Designing a nanobody against a bacterial DUF4440 domain-containing protein

The site on this bacterial DUF4440 domain-containing protein posed a problem of mixed chemistry. Its largely helical surface placed acidic and basic side chains among leucines and aromatic rings, so a binder had to cover nonpolar patches while accommodating both kinds of charge.

Target sequence: MKANYLEESLFRELEERLLQPDVRKSAKDVMDLLADEFIEFGSSGRVFDKQQIINSLQNERIEPLTQRSITEFKTLVLATGVVLVTYRVVKYISDEQPVHSLRSSIWKLTNARWKMVFHQGTLLRES

Starting nanobody: EVQLVESGGRLVRTGGSLRLSCAASGRTSRIVLAGWFRQAPGKEREVVAAITWKSGAAWHADFVKGRFTISRDNAKNTVYLQMNSLKPEDTAVYYCAAVKNGLLSLSADYWGQGTQVTVSS

The two are predicted to dock like this:
Amino acid sequence: MKANYLEESLFRELEERLLQPDVRKSAKDVMDLLADEFIEFGSSGRVFDKQQIINSLQNERIEPLTQRSITEFKTLVLATGVVLVTYRVVKYISDEQPVHSLRSSIWKLTNARWKMVFHQGTLLRES
Amino acid sequence: EVQLVESGGRLVRTGGSLRLSCAASGRTSRIVLAGWFRQAPGKEREVVAAITWKSGAAWHADFVKGRFTISRDNAKNTVYLQMNSLKPEDTAVYYCAAVKNGLLSLSADYWGQGTQVTVSS
Repeated sequence: MKANYLEESLFRELEERLLQPDVRKSAKDVMDLLADEFIEFGSSGRVFDKQQIINSLQNERIEPLTQRSITEFKTLVLATGVVLVTYRVVKYISDEQPVHSLRSSIWKLTNARWKMVFHQGTLLRES
Repeated sequence: EVQLVESGGRLVRTGGSLRLSCAASGRTSRIVLAGWFRQAPGKEREVVAAITWKSGAAWHADFVKGRFTISRDNAKNTVYLQMNSLKPEDTAVYYCAAVKNGLLSLSADYWGQGTQVTVSS
């Protein structure tokens, strides 16, 4: 089975898995999805490596009534085993206007496993 | 840990139908793709169909298109393979497989023990 069939659905499932509370709390599950060279440019302007993200997720507070939805999900095969993913996240916070951000990730196939090597979030001020 | 258990394989006549089930248990939130493989005697194990775990997007190999349909019931954590218009060359052990973050290939993360399907002439 080649990586490009079901491509959009597969990468959407992988991105959504990283949003699940049980996955985010599990250092092992997060380590399985992130490459060792992983870098994130957070929407706050901070830069995180793999260990920093794992630590941040383990200390994260999960707020009731906070919901996230993914829209405008697209994939682009950049090379064999390298996929660019782009999407919009709408974060619904109780009693506040929704927060929009644009996201990009690069996934690389390593030893028959897809690993995220890069993630960037960009907040949208007009949303 | 995820466990997969297949059921439903049996002897059927040419032209008949059969539905296979694959029940998943354990930490099924880890699964992103599931599917069916088959292995006929003396042949390599080959992928038959695949489905995304939550969204249900399905893919079928060309040699079964129009005859087999993969589906899922997420409430029951179960994946099905509906097999219609069966031919003797469909005789094989059918395996359920699932992956956390990789290809649905021979290196899949989880495998069932297999269920035998035999199609008589």

All structures and outcomes here were computed rather than measured, and real binding may differ. Numbering runs sequentially along each chain, not by an antibody scheme, and residues are the binder's unless called the target's. Each mutant was made from, and compared with, the best design so far, called the baseline.

1. When A58→T/L104→N was introduced, predicted binding declined sharply. A58 in CDR2 had only grazed target L6, and L104 in CDR3 had no steady partner. The mutant could not be placed reliably, and those sparse contacts did not explain why.

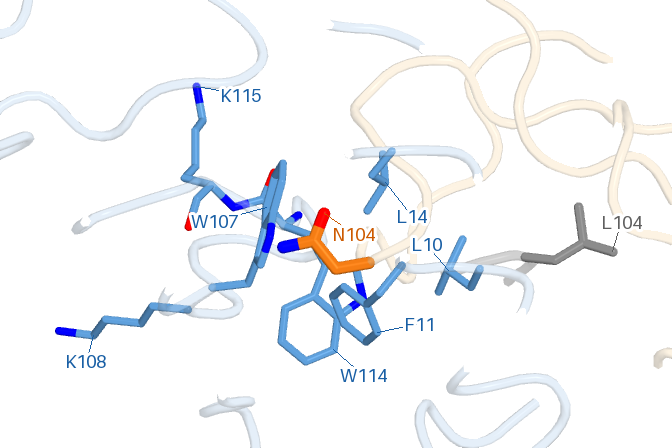
L104→N is overlaid on the earlier pose near target L10 and W114, with the old side chain gray, the new one orange and target residues blue. In every panel, a dashed line is a polar contact in that particular model; some don't hold up in repeat predictions, and the text doesn't count them.

2. The N101→Q mutant was predicted to bind far worse. In CDR3, N101 had hydrogen-bonded to the backbone of target D32 and W114 and rested against target L33 and R113. No dependable pose emerged with glutamine, whose extra methylene may have pushed the amide past its partners.

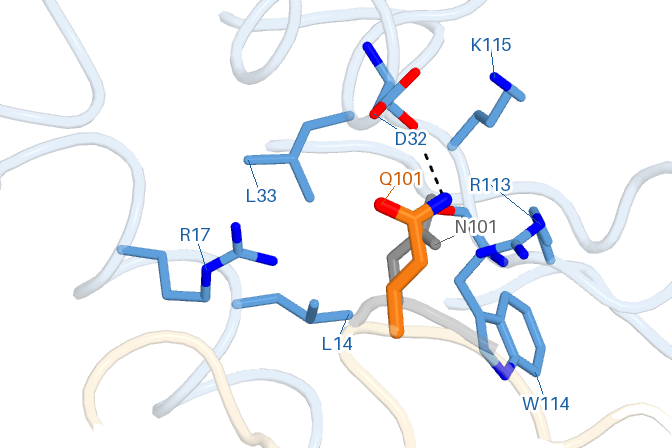
N101→Q is shown among target D32, L33, R113 and W114.

3. For G102→F/L103→Y, the computed effect on binding was strongly unfavorable. In CDR3, G102 had brushed target A112, R113 and W114, while L103 lay against target L109 and paired backbones with target A112. Two aromatic rings may have crowded this loop, but the mutant's placement was too uncertain to tell.

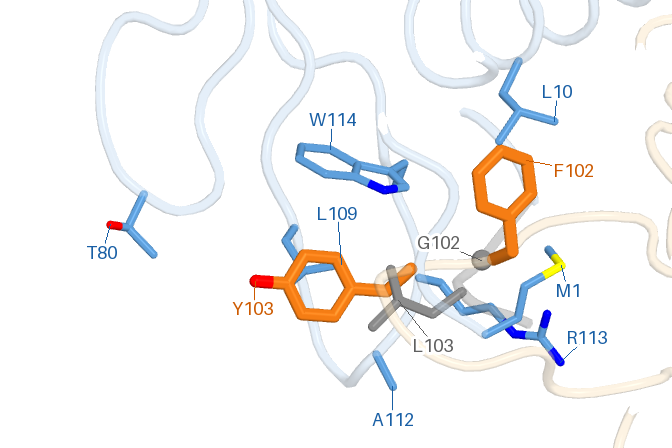
G102→F/L103→Y is shown near target L109, A112, R113 and W114.

4. With L33→M/L103→Q, the binder was expected to hold the target more tightly. In CDR1, L33 had scarcely reached target L6, whereas the longer methionine nestled against target L6 and L10. Position 103 left target L109 and A112 for target A3 and N4, where glutamine hydrogen-bonded to the backbone of target Y5, as a leucine side chain cannot. Target Y5 also gained packing from A50 and a backbone hydrogen bond from L104, although V32 and N101 lost some contacts. Neither mutation was tested alone, and both entered the baseline.

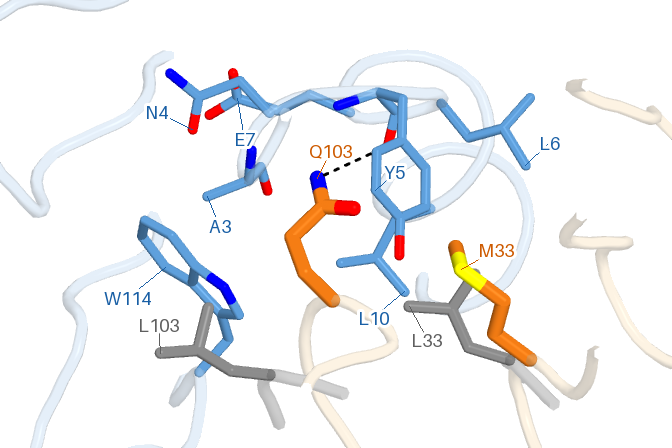
L33→M/L103→Q is shown with target A3, N4, Y5, L6 and L10.

5. Carrying I31→T, the binder was greatly impaired in predicted binding. I31 in CDR1 had only skimmed target R17, too little to explain why the mutant had no credible pose. The larger, nonpolar isoleucine may have supported the loop itself.

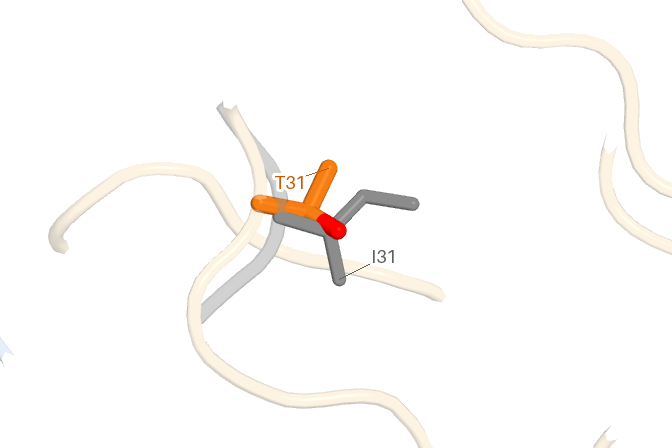
I31→T is shown with no target residue close enough to draw.

6. When T52→D/D109→E was introduced, modelled binding fell steeply. T52 in CDR2 had sat against target S9 and E13, and D109 in CDR3 had formed a salt bridge with target R113. No reliable complex resulted. Target E13 may have repelled the new aspartate, or the longer glutamate may have strained the bridge.

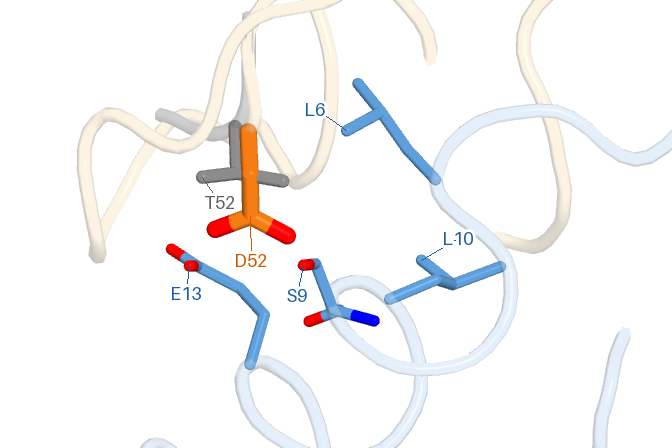
T52→D is overlaid on the earlier pose beside target S9 and E13.

7. The R30→E/L104→N mutant was expected to bind much more weakly. R30 in CDR1 had formed a salt bridge with target D29, despite lying near target K28, and the L104 backbone had bonded to target Y5. The new contacts were uncertain. Charge reversal probably broke the bridge, but L104→N, shared with the first mutant, could also have contributed.

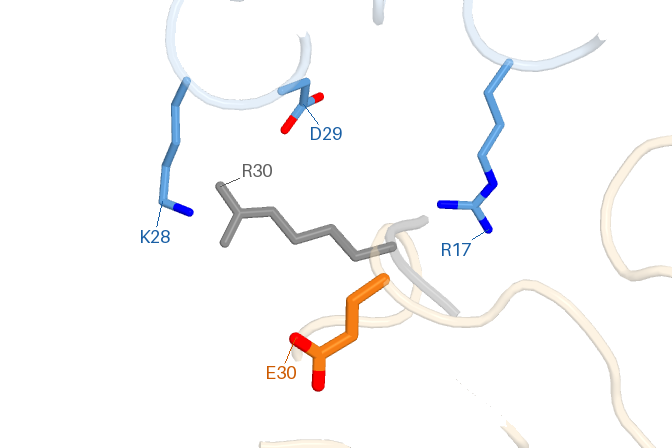
R30→E is shown near target R17, K28 and D29.

8. For K54→E, the predicted effect on binding was favorable. This CDR2 residue kept its backbone hydrogen bond to target E13 but shifted its packing to target E16, and neighboring W53 gained a backbone bond to target E13. Charge alone would argue against an acid beside two glutamates, so a better-seated loop was the likelier reason. E54 joined the baseline.

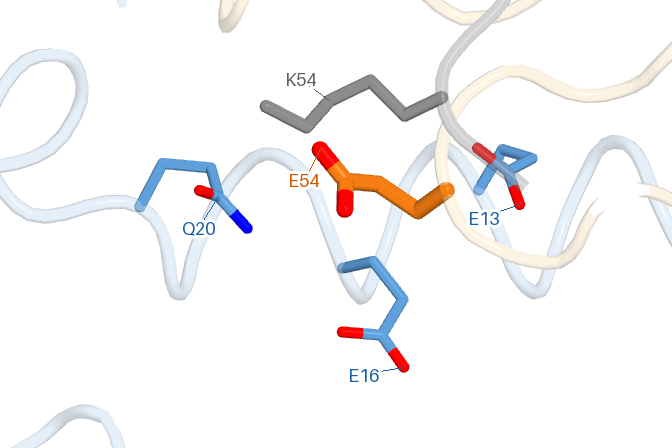
K54→E is shown with target E13, E16 and Q20.

9. With R30→E/V32→D, the binder was predicted to hold the target more loosely. R30 had paired with target D29, whereas E30 found no steady partner. V32 in CDR1 had leaned on target E13 and R17, but its replacement met target L10 in a different pose. Two new acids facing target D29 and E13 plausibly drove that shift.

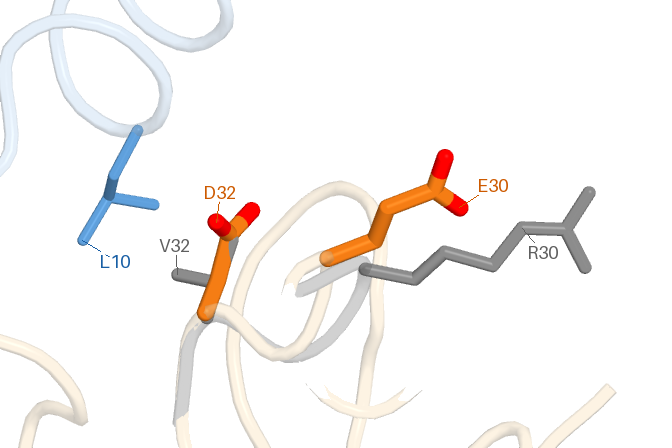
R30→E/V32→D is shown near target L10, with the old binder overlaid on the new pose.

10. Carrying V32→H/N101→D/L104→W, the binder was severely impaired in computed binding. V32 had contacted target E13 and R17, N101 target R113 and W114, and L104 target Y5. Added bulk or the loss of asparagine's hydrogen-bond donor could have been responsible, but no trustworthy pose was available to judge from.

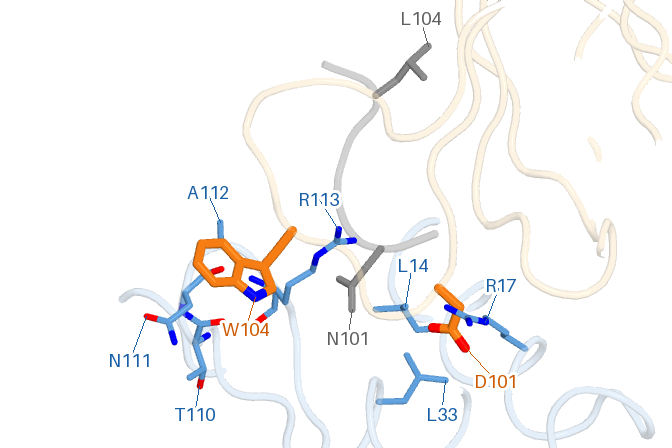
N101→D/L104→W is overlaid on the earlier pose near target L14, R17, A112 and R113.

11. When S29→Y/A50→G was introduced, predicted binding dropped greatly. S29 in CDR1 had touched target Q20 and hydrogen-bonded to target D22, while A50 in CDR2 packed against target Y5. The mutant's position was unresolved. Tyrosine may have been too long for serine's bond, and glycine lacked alanine's packing methyl group.

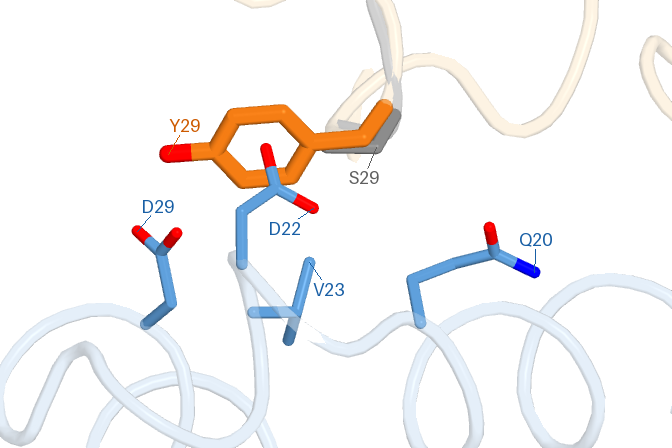
S29→Y is overlaid on the earlier pose beside target Q20 and D22.

12. The V32→I/E54→G/A57→S mutant was computed to bind far worse. Isoleucine added target L10 and L14 to valine's contacts, and N101 regained hydrogen bonds. However, G54 lost its packing against target E16 and its bond to target E13, while S57 in CDR2 merely grazed target S9. R27 in CDR1 lost salt bridges to target D22 and D29, and S29 its bond to target D22. These losses apparently outweighed the gains.

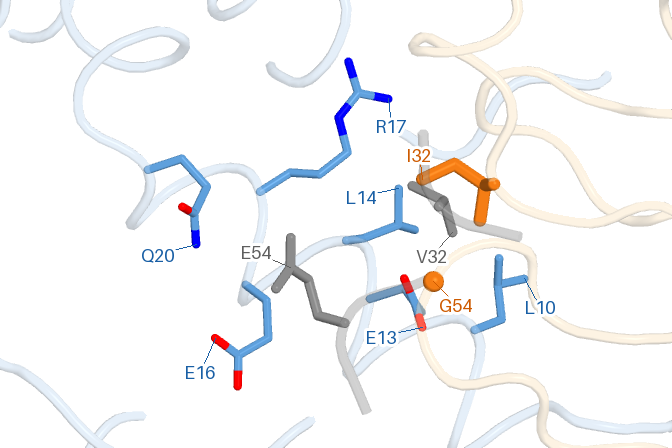
V32→I/E54→G is shown with target L10, E13, L14, E16 and R17.

13. For R27→D/S55→G, the modelled effect on binding was highly unfavorable. R27 had bridged target D22 and D29, and S55 in CDR2 had hydrogen-bonded to target E13. No convincing arrangement was found. Aspartate would likely repel both of arginine's partners, and glycine offered no hydroxyl.

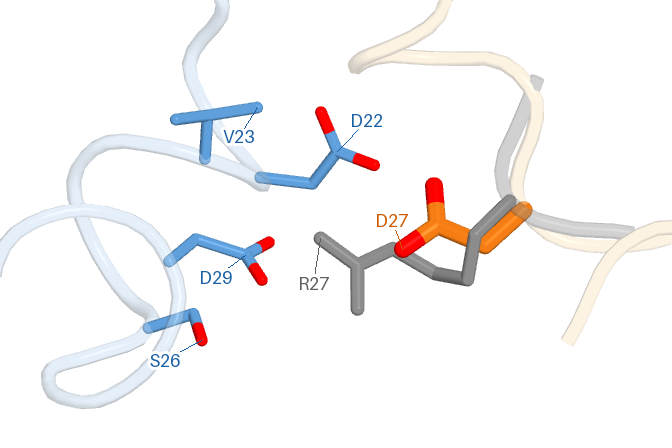
R27→D is overlaid on the earlier pose near target D22 and D29.

14. With A57→S/G102→A, the binder was expected to bind far more loosely. A57 had lightly touched target L6 and S9, and G102 target L10 and W114. Such faint contacts did not explain the lack of a reliable pose. Both mutants replacing G102 fared badly, suggesting a need for glycine's size or flexibility, though neither isolated it.

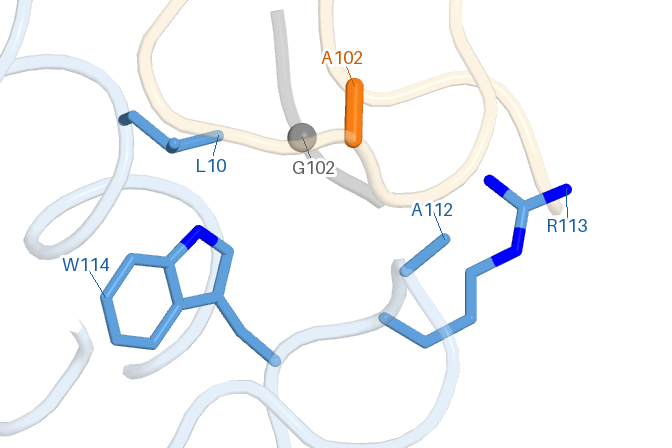
G102→A is shown near target L10, A112, R113 and W114.

15. Carrying E54→G alone, the binder was impaired in predicted binding. Glycine kept the backbone bond to target E13 but lost the packing against target E16, and W53 lost its bond to target E13. N101 also slipped from its packing against target W114. New bonds from K100 and N101 to target D32 evidently did not compensate.

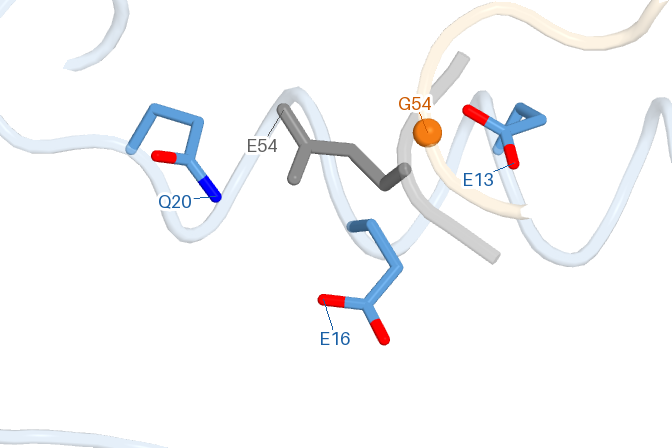
E54→G is shown with target E13, E16 and Q20.

16. When R30→S/E54→K was introduced, computed binding declined. Serine gave up the salt bridge to target D29 and hardly reached target R17. Lysine kept the backbone bond to target E13 without packing against target E16. W53 lost its bond to target E13, and R27 its bridge to target D22. The result fitted the earlier preference for E54, although losing R30 may also have mattered.

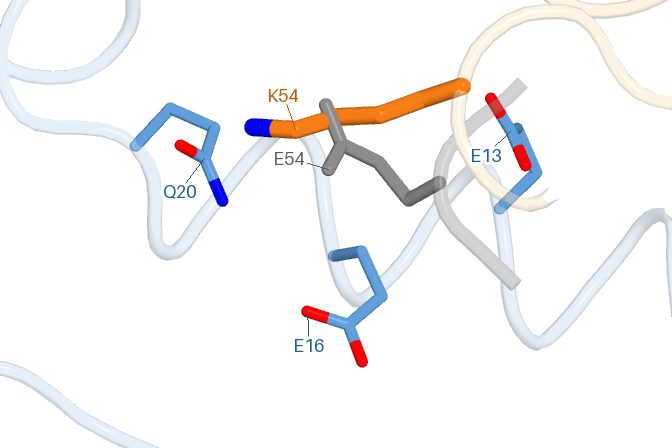
E54→K is shown with target E13, E16 and Q20.

17. The S55→Y/A57→S/S107→N mutant was predicted to bind better. Y55 kept serine's backbone bond to target E13, traded the side-chain bond for one to target E16, and lay against target R12 and E16, whose long side chains can support a ring. S57 made a hydrogen bond to target S9 that alanine had lacked, and T52 gained one to target E13. Position 107 in CDR3 had no steady contact before or after, so CDR2 probably supplied the gain, though no mutation was isolated. All three were kept.

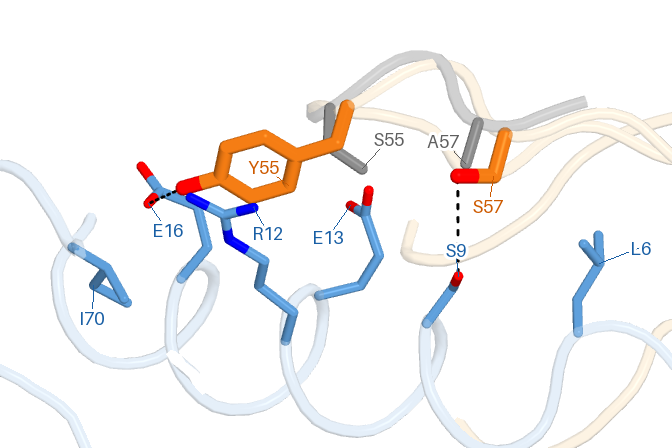
S55→Y/A57→S is shown with target S9, R12, E13 and E16.

This last mutant was the best overall, carrying L33→M/K54→E/S55→Y/A57→S/L103→Q/S107→N. Its interface was confidently modelled, and its predicted binding was far better than that of the start.

Final sequence: EVQLVESGGRLVRTGGSLRLSCAASGRTSRIVMAGWFRQAPGKEREVVAAITWEYGSAWHADFVKGRFTISRDNAKNTVYLQMNSLKPEDTAVYYCAAVKNGQLSLNADYWGQGTQVTVSS

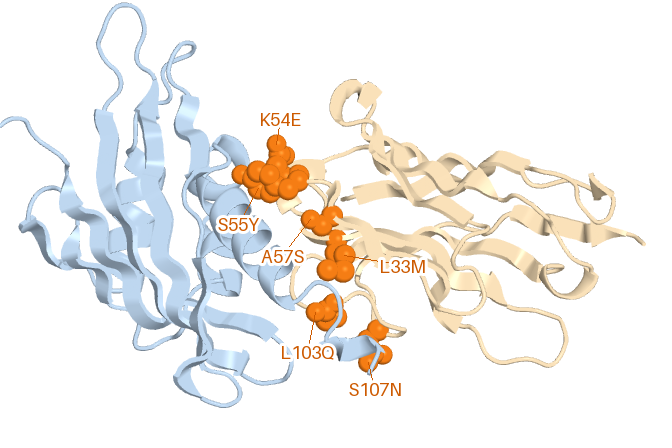
The whole final complex is shown with the target pale blue, the binder pale orange and side chains differing from the start as orange spheres.

In CDR1, the predictions favored arginines at 27 and 30 and a small hydroxyl at 29 facing the acidic patch of target D22 and D29, with nonpolar V32 and M33 covering target L6, L10 and L14. In CDR2, they favored E54 and Y55 against target E16, hydroxyls at 52 and 57 for target E13 and S9, and A50 and W59 against target Y5. In CDR3, they favored amides that reach the target backbone, short at 101 and longer at 103, with D109 paired to target R113. They disfavored threonine at 31, glutamine at 101, and glycine or lysine at 54. On evidence from combined mutations only, they also disfavored acids at 27, 30, 32 or 52 and replacement of G102 or L104.